Mutations in a nanobody designed against a DUF4166 domain-containing protein

The target, a DUF4166 domain-containing protein or one domain of it: MFVSVFDKKWEDLPKVLKKRYANRAYSDDLVIVDGNLDVHCSWLIYILKPLLKLFNVLVPHQGKNVPVSVSLLSKPDSDVVYFNRTFFFNGRKPYLFYSKMVRIKGDDVIEFMNFGIGWRMRCFYNGKKVVLQHKGYVWKLLGILVPLPLNLLIGKGYAEEEAISDNEFRMYFEIRHRLFGKIYGYDGNFIIRE

The starting nanobody, numbered sequentially along the chain: QVQLQESGGGLVQPGGSLRLSCAASGRILSIDVMSWFRQAPGKEREFVATALGYSGRTFYADSVQGRFTVSRDNAKNTVYLQMNSLKPEDTAVYYCAIAAPDEDTSVFQYWGQGTQVTVSS

Predicted complex (target, then binder):
């Protein structure tokens, strides 16, 4: 899957990012990354928490150095890559945040969460970082992708991943609202587990 | 569609040990997260331990860290909880719970009936 997404830039990826993005379409590939994230929630996340829990489209808890395990799964009968995230907030039960990524064409991808709500993005390597650049929100309804004009309500997502070493990379994610600034994010480091 | 059955509970003296088992049966495609919870009388249900199926990692509540060990047998869809150095405050009904990958949910979907653990002299 991702060799086609990065195309000619695939050969330029640092070793750890080639491993992190190794999942092939129509395979039984499994990539496991473990790490710790600082998770930031603004006061707006607190106010919207009942709604956000209903749709389960983000992790609505704040914490520092939160242990996270991510299993990246491929399936032999699909071109989808499954992201099985588990967050271990102190004093709380494990928080499950499962999603799946689908390639549209080229570097255009969608990450789907609950109820077919998707974040559409451009995924590319800029020579230093893998960047996941916001292209909008969509809803998969009856097999059809419907654009959702949610930028004003939710803000725009942005993510980047950068190699730290041959086996460790940094992950950064934010949602930035036009009026309220950064309302949500997480930042931390992951290692590839064999 | 999925049934969970806990076993191994009972009465034990303080400092003793018990091993709980929870077998998952029914229509199971894959199970990533298997966890143990407990509920003492008059208290809210609390997290005890979890075992991740794909990564093999385990996580524990602070109150049981170092005394309890969670493990699983993925071939049998069974999770185990080895409880050592048991204390009276460990007295509770112990439940197992699972989460399976599903594009529409990210919750513990299936819960067992529970097994009683009583620690007293």
């Amino acid at each position: 899957m991702f060799v086609s997404v990065f195309d000619k830039k695939w050969e330029d990826l640092p070793k750890v990012l080639k491993k992190r993005y190794a999942n092939r379409a129509y395979s039984d590939d499994l990539v496991i990354v473990d790490g710790n994230l600082d998770v930031h929630c603004s006061w707006l996340i607190y106010i919207l928490k009942p709604l956000l829990k209903l749709f389960n489209v983000l992790v609505p808890h704040q914490g520092k150095n939160v242990p996270v395990s991510v299993s990246l799964l491929s399936k032999p009968d699909s071109d989808v890559v499954y992201f099985n995230r588990t967050f271990f907030f102190n004093g709380r039960k494990p928080y499950l945040f499962y999603s799946k990524m689908v390639r549209i064409k080229g570097d255009d991808v969608i990450e789907f969460m609950n109820f077919g709500i998707g974040w559409r993005m451009r995924c590319f390597y800029n020579g230093k970082k893998v960047v996941l650049q916001h292209k909008g929100y969509v809803w998969k309804l009856l097999g059809i992708l419907v654009p959702l004009p949610l930028n004003l309500l939710i803000g725009k997502g942005y993510a980047e991943e950068e190699a730290i070493s041959d086996n460790e990379f940094r992950m950064y994610f934010e949602i930035r609202h036009r009026l309220f600034g950064k309302i949500y994010g997480y930042d931390g480091n992951f290692i590839i587990r064999e | 569609q999925v049934q969970l059955q806990e076993s191994g509970g009972g009465l034990v003296q303080p400092g003793g040990s018990l091993r709980l088992s929870c077998a998952a049966s029914g229509r199971i495609l894959s199970i990533d997260v298997m966890s143990w919870f407990r509920q003492a009388p008059g208290k809210e249900r609390e997290f005890v331990a979890t075992a991740l199926g794909y990564s093999g990692r385990t996580f524990y509540a602070d109150s049981v860290q170092g005394r309890f060990t969670v493990s699983r047998d993925n071939a049998k869809n069974t999770v185990y909880l080895q409880m050592n150095s048991l204390k009276p405050e460990d007295t509770a009904v112990y439940y197992c719970a699972i989460a399976a990958p599903d594009e529409d949910t990210s919750v513990f979907q299936y819960w067992g009936q529970g097994t009683q653990v009583t620690v007293s002299s």

All structures and binding effects described here were predicted by computation, and none was measured.

1. The mutant combined T to K at position 50 with F to R at position 59, both in CDR2. T50 had rested against target F88 and P94, and F59 against target P67 and F88. The pair was predicted to be severely damaging, and no reliable binding arrangement emerged. Two positive charges probably suited this nonpolar patch poorly, although their separate effects were unresolved. The starting design remained the parent.

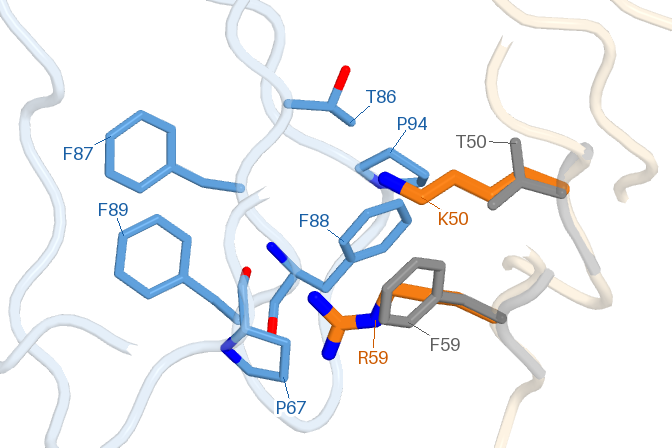
T50K and F59R overlaid on the parent's pose near target P67, F88 and P94, with old side chains gray, new ones orange and target residues blue. Dashes in these pictures mark polar contacts in a single prediction; the discussion ignores those that don't recur across predictions.

2. In CDR3, S was changed to E at position 106. The serine had hydrogen-bonded to target N56 and the backbone of Y98, and lain against L96. The mutation was predicted to be harmless but was not retained. Glutamate only grazed target N114, and binder F108 left target P94. New hydrogen bonds, from binder D32 to target N84 and binder S55 to target S69, may have offset the losses.

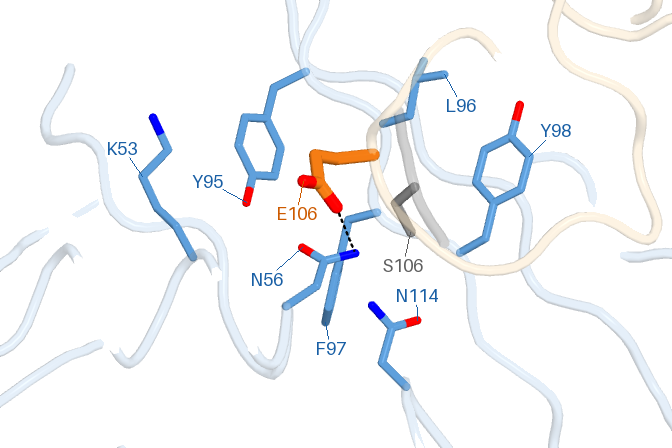
S106E with target N56, L96, Y98 and N114.

3. The next mutation was T to F at position 50, where the CDR2 threonine contacted target F88 and P94. By the score, this mutant was inferior to the parent, and it was discarded. Its placement on the target was uncertain. Since both lysine and phenylalanine are larger than threonine, limited room may have mattered here as well as chemistry.

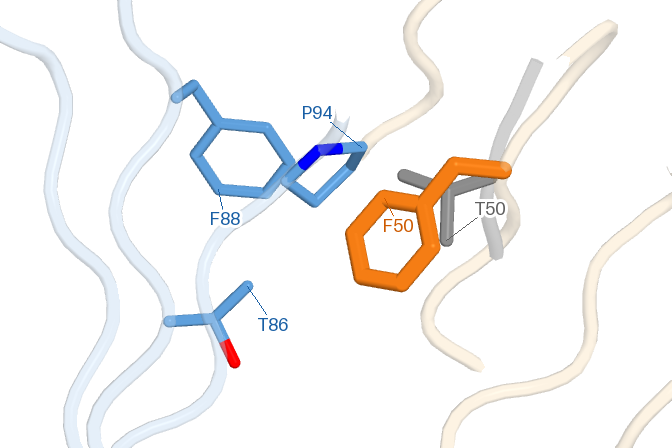
T50F with target T86, F88 and P94.

4. V was replaced by R at position 33 in CDR1, where valine had lightly touched target T86, L96 and Y98. This was predicted to be harmful, and the parent stood. Arginine lay against target N84, while binder S106 lost its hydrogen bond to target N56. A long, charged side chain was probably a poor match for this largely uncharged strand surface.

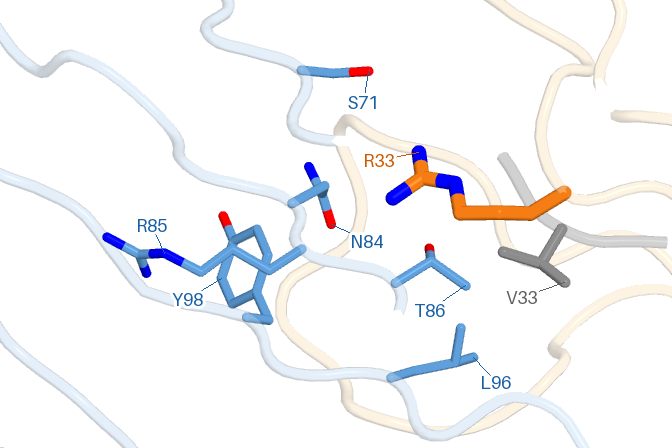
V33R with target N84, T86, L96 and Y98.

5. The CDR3 mutation T to G at position 105 removed a side chain that only brushed target N114. It was predicted to be tolerated, without gain, and was not kept. Glycine loosely approached target N56 and N114, and the backbone of binder S55 gained a hydrogen bond to target R193. The threonine had apparently contributed little.

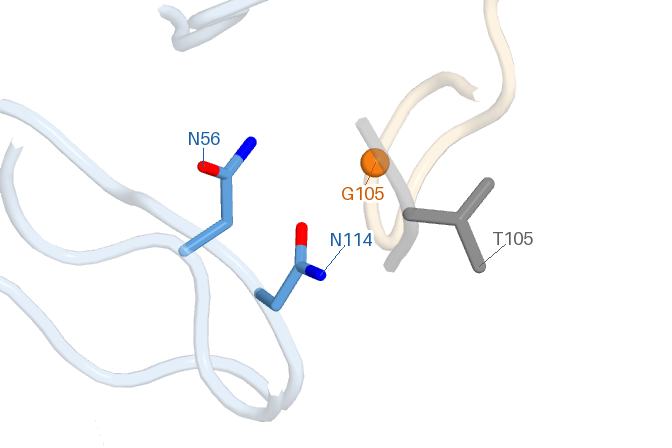
T105G with target N56 and N114.

6. This mutant carried S to T at position 55 in CDR2 and E to D at position 103 in CDR3. S55 had been in faint contact with target I32 and S69, whereas E103 had no lasting partner. The score left the mutant level with the parent, which was kept. T55 settled against target I32 and hydrogen-bonded through its backbone to target R193, while D103 remained free. Both substitutions were conservative, which may explain the indifference.

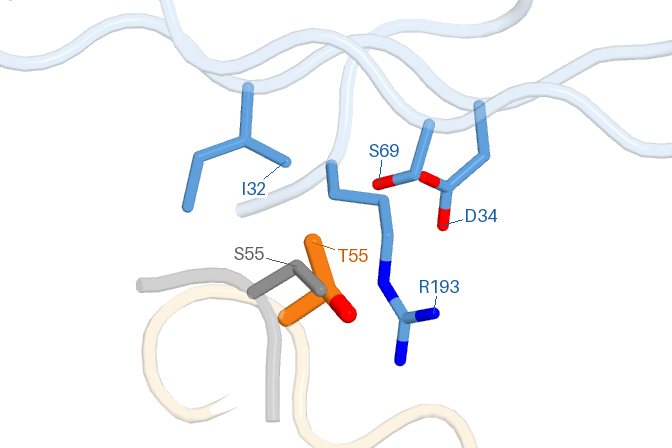
S55T with target I32, D34, S69 and R193.

7. In CDR1, D became V at position 32, where aspartate had only skimmed target N84. The prediction was that this was harmless, and the parent was unchanged. Both V32 and binder P101 now leaned on target N84, but binder F108 lost target P94. The contacts gained and lost may have balanced, and a negative charge seemed unnecessary here.

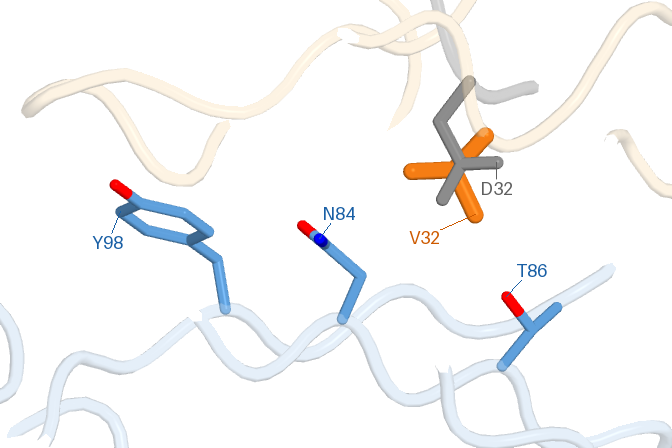
D32V with target N84, T86 and Y98.

8. Adjacent CDR3 residues were changed together, T to N at position 105 and S to G at position 106. T105 had grazed target N114, while S106 had contacted target L96 and hydrogen-bonded to N56 and the Y98 backbone. The mutant was superior by the score and became the parent. N105 lay loosely by target N56 and N114, G106 only brushed target L96 and Y98, and binder R57 came near the like-charged target R193. These contacts did not explain the gain. The loop may have adopted a more comfortable shape, but neither mutation could be credited alone.

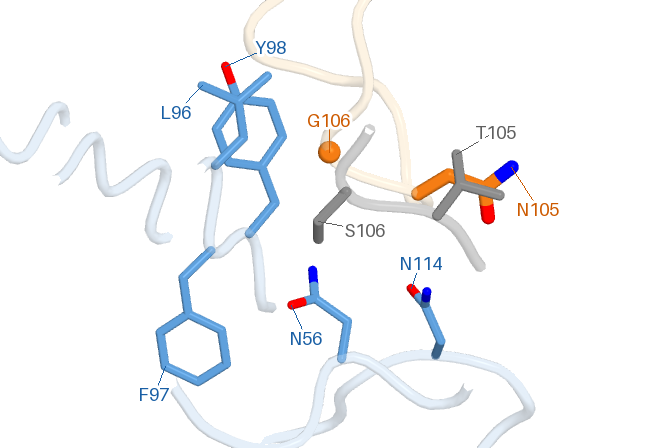
T105N and S106G with target N56, L96, Y98 and N114.

9. Within CDR2, L to F at position 52 was paired with S to V at position 55. L52 had pressed against target F88, and the S55 backbone had hydrogen-bonded to target R193. The combination was predicted to be very harmful and was dropped, with no dependable pose obtained. Threonine, similar in shape to valine, had been tolerated at position 55, so crowding by F52 was a plausible cause, though loss of the serine hydroxyl could not be excluded.

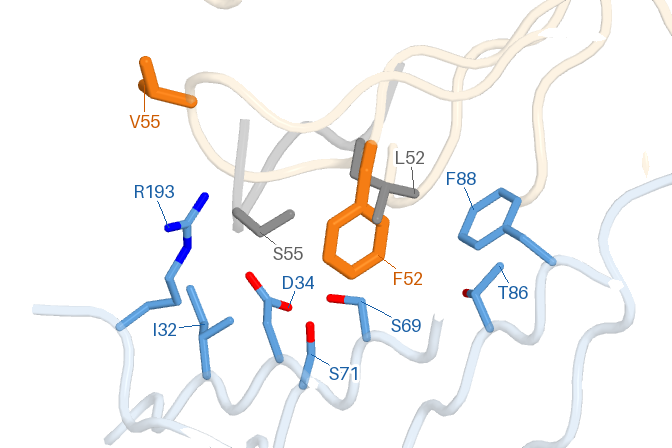
L52F and S55V overlaid on the parent's pose near target I32, F88 and R193.

10. S was changed to R at position 30 in CDR1, where serine had made no persistent contact with the target. The mutation was predicted to be advantageous and was carried forward in the new parent. Arginine hydrogen-bonded to the backbone of target D28 and S74 and lay along L73, although binder R57 no longer rested on target D34. Its length probably let an idle position reach backbone carbonyls, and the acidic target pair D28 and D29 may have favored its charge.

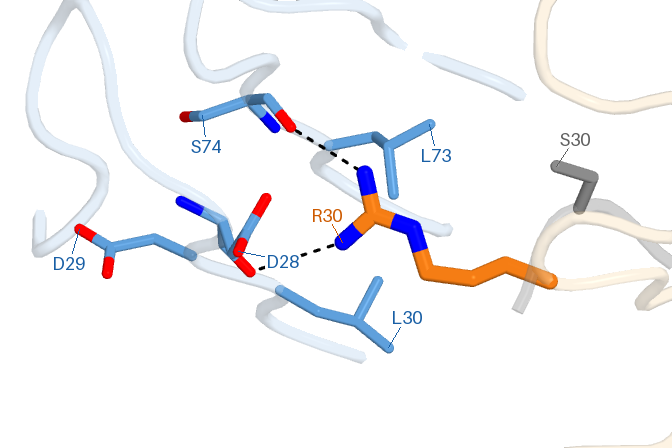
S30R, with the earlier binder overlaid on the new pose, near target D28, L73 and S74.

11. The CDR3 mutation P to L at position 101 replaced a residue whose backbone had hydrogen-bonded to target N84. It was predicted to be tolerated but no more, and was not adopted. Leucine contacted target L30, S71 and N84. Binder S55 engaged target D34 and R193, and binder D104 formed a salt bridge with target K75, while binder R30 lost its bond to target S74. Giving up proline's rigidity may have cancelled the benefit of the added contacts.

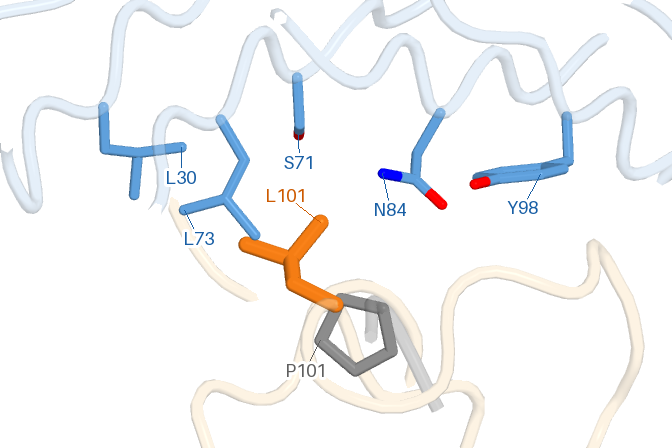
P101L with target L30, S71 and N84.

12. F was exchanged for Y at position 108 in CDR3, where the ring had sat against target P94 and L96. The mutant was neither superior nor inferior by the score, so phenylalanine stayed. Tyrosine kept only L96. Binder D102 met target Y82, and binder N105 hydrogen-bonded to target N114 and the Y98 backbone. Either aromatic ring appeared adequate for covering the target leucine.

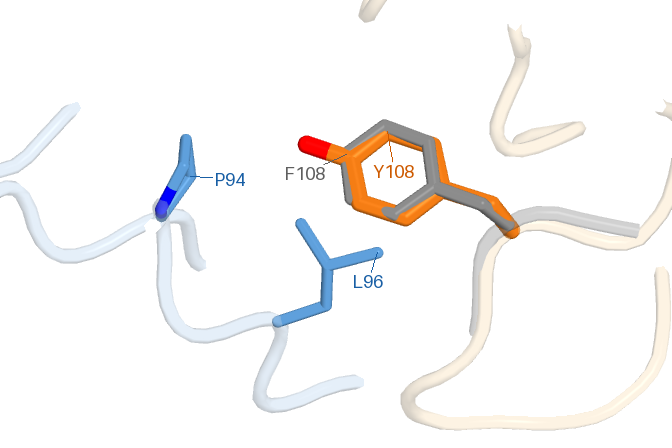
F108Y with target P94 and L96.

13. R to G at position 57 in CDR2 was combined with A to L at position 99 in CDR3. R57 had been close to the positively charged target R193, and A99 had touched target Y98. Together they were predicted to be strongly damaging, and the parent was retained. The model could not place this mutant with confidence. Glycine gave up arginine's ability to pair with target D34, and leucine may have overfilled the space at position 99, so either could have been responsible.

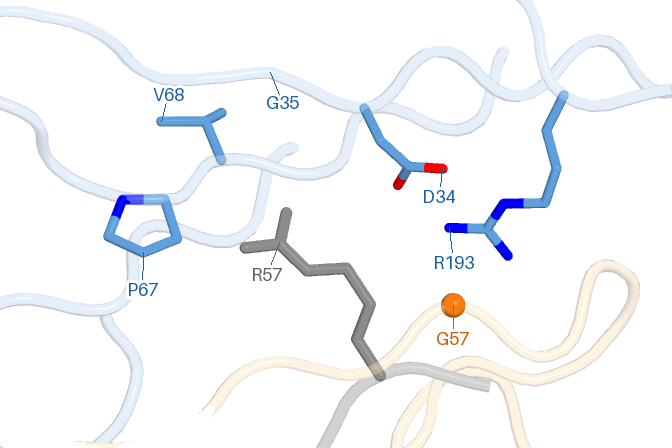
R57G with target D34, G35, P67 and R193.

14. G was returned to S at position 106, where the CDR3 glycine had been in slight contact with target N56, L96 and Y98. The reversal was predicted to be harmless, with no advantage, and glycine was kept. Serine again touched target L96 and bonded to N56 and the Y98 backbone. Binder R30 moved from target L73 and S74 to L30, binder D32 switched from target S71 to S69, and binder R57 bonded to the target G35 backbone. Glycine thus seemed dispensable in this background, hinting that N105 had mattered in the earlier gain, though it was never introduced alone.

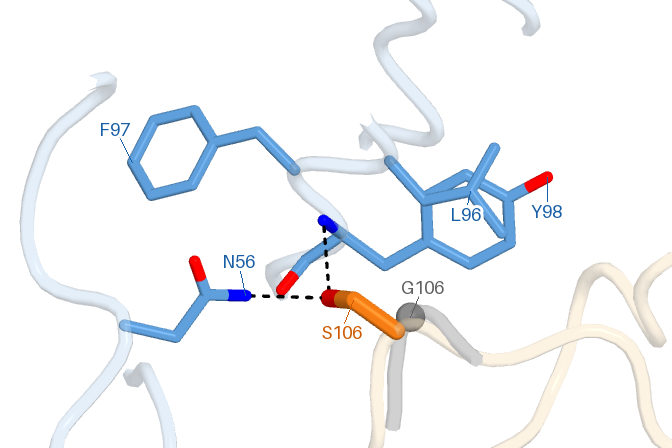
G106S with target N56, L96 and Y98.

15. This CDR2 mutant joined Y to I at position 54 with R to K at position 57. Y54 had covered target L30 and I32, and R57 had lain near target R193. It was far inferior by the score and was set aside. The nanobody shifted, with I54 against target L30, I32, S71 and L73, and K57 against target D34. Binder D32 traded target S71 for N84 and Y98. Binder R30 lost its bonds to target D28 and S74 and approached the like-charged K75. Disrupting that anchor may have outweighed the new contacts, but the shift could not be assigned to either mutation.

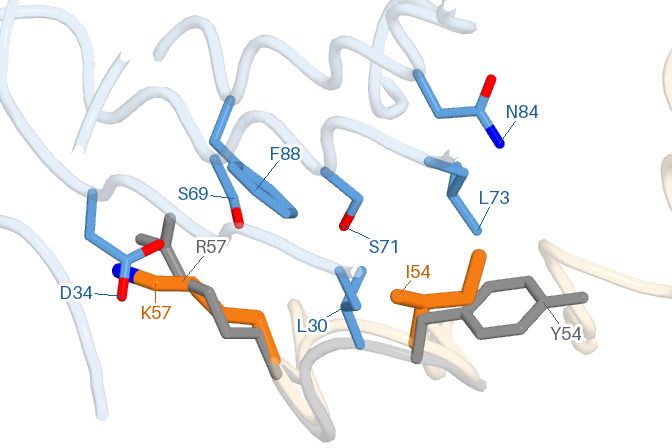
Y54I and R57K, with the earlier binder overlaid on the new pose, near target L30, D34, S71 and L73.

16. In CDR3, D was replaced by G at position 102, where aspartate had made only glancing contact with target K75. The mutation was predicted to be helpful and was kept. The glycine backbone hydrogen-bonded to target K75 and N84. Binder R30 gained target L30, binder Y54 gained target E194, and binder D32 moved from target S71 to S69, while framework F37 left target K93. Removing the side chain probably let the loop approach closely enough for its backbone to do what the aspartate had not.

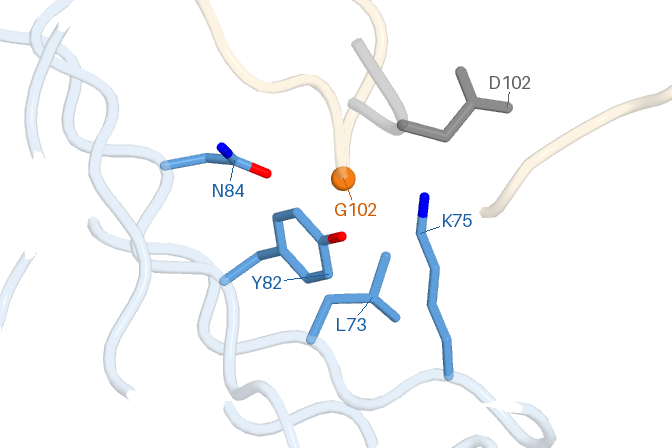
D102G with target L73, K75, Y82 and N84.

The best design overall carried S30R, D102G, T105N and S106G. It was far superior to the starting nanobody by the score, and its interface was predicted with confidence.

Its sequence was: QVQLQESGGGLVQPGGSLRLSCAASGRILRIDVMSWFRQAPGKEREFVATALGYSGRTFYADSVQGRFTVSRDNAKNTVYLQMNSLKPEDTAVYYCAIAAPGEDNGVFQYWGQGTQVTVSS

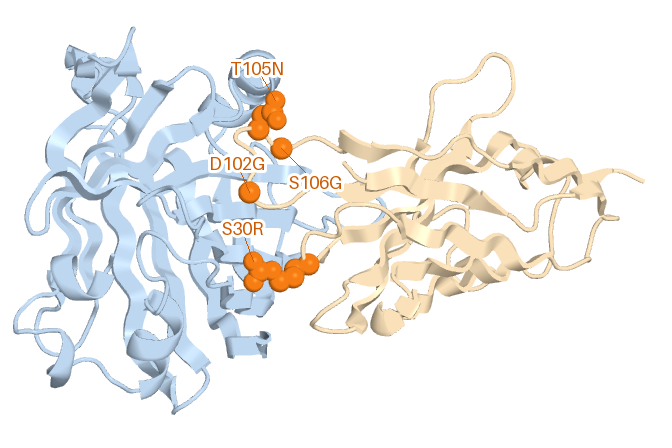
The final complex, with the target pale blue, the nanobody pale orange and side chains differing from the start shown as orange spheres.

The predictions favored a binder that covered the target's exposed strands with closely fitting, mostly nonpolar side chains. Binder T50, L52 and F59 gathered around target F88, with F59 also on P67, and framework F47 lay along target R92, K93 and P94. Compact V33 and A99 met target T86 and L96, respectively, and an aromatic ring at position 108 also covered L96. Binder Y54 rested on target I32 and E194.

Around this core, the predictions favored polar groups that could reach a partner. Binder R30 bonded to the target D28 backbone, and G102 used its own backbone to engage target K75 and N84. Binder R57 formed a salt bridge with target D34 and hydrogen bonds to G35 and N36, while binder D104 paired with target K100. Binder positions 32, 101, 103, 105 and 106 accepted alternatives, and extra contacts alone did not ensure a gain.

The predictions argued against large side chains at binder position 50 and arginine at position 33. They also disfavored the paired changes at positions 50 and 59, 52 and 55, 57 and 99, and 54 and 57, although the share of each mutation remained unknown.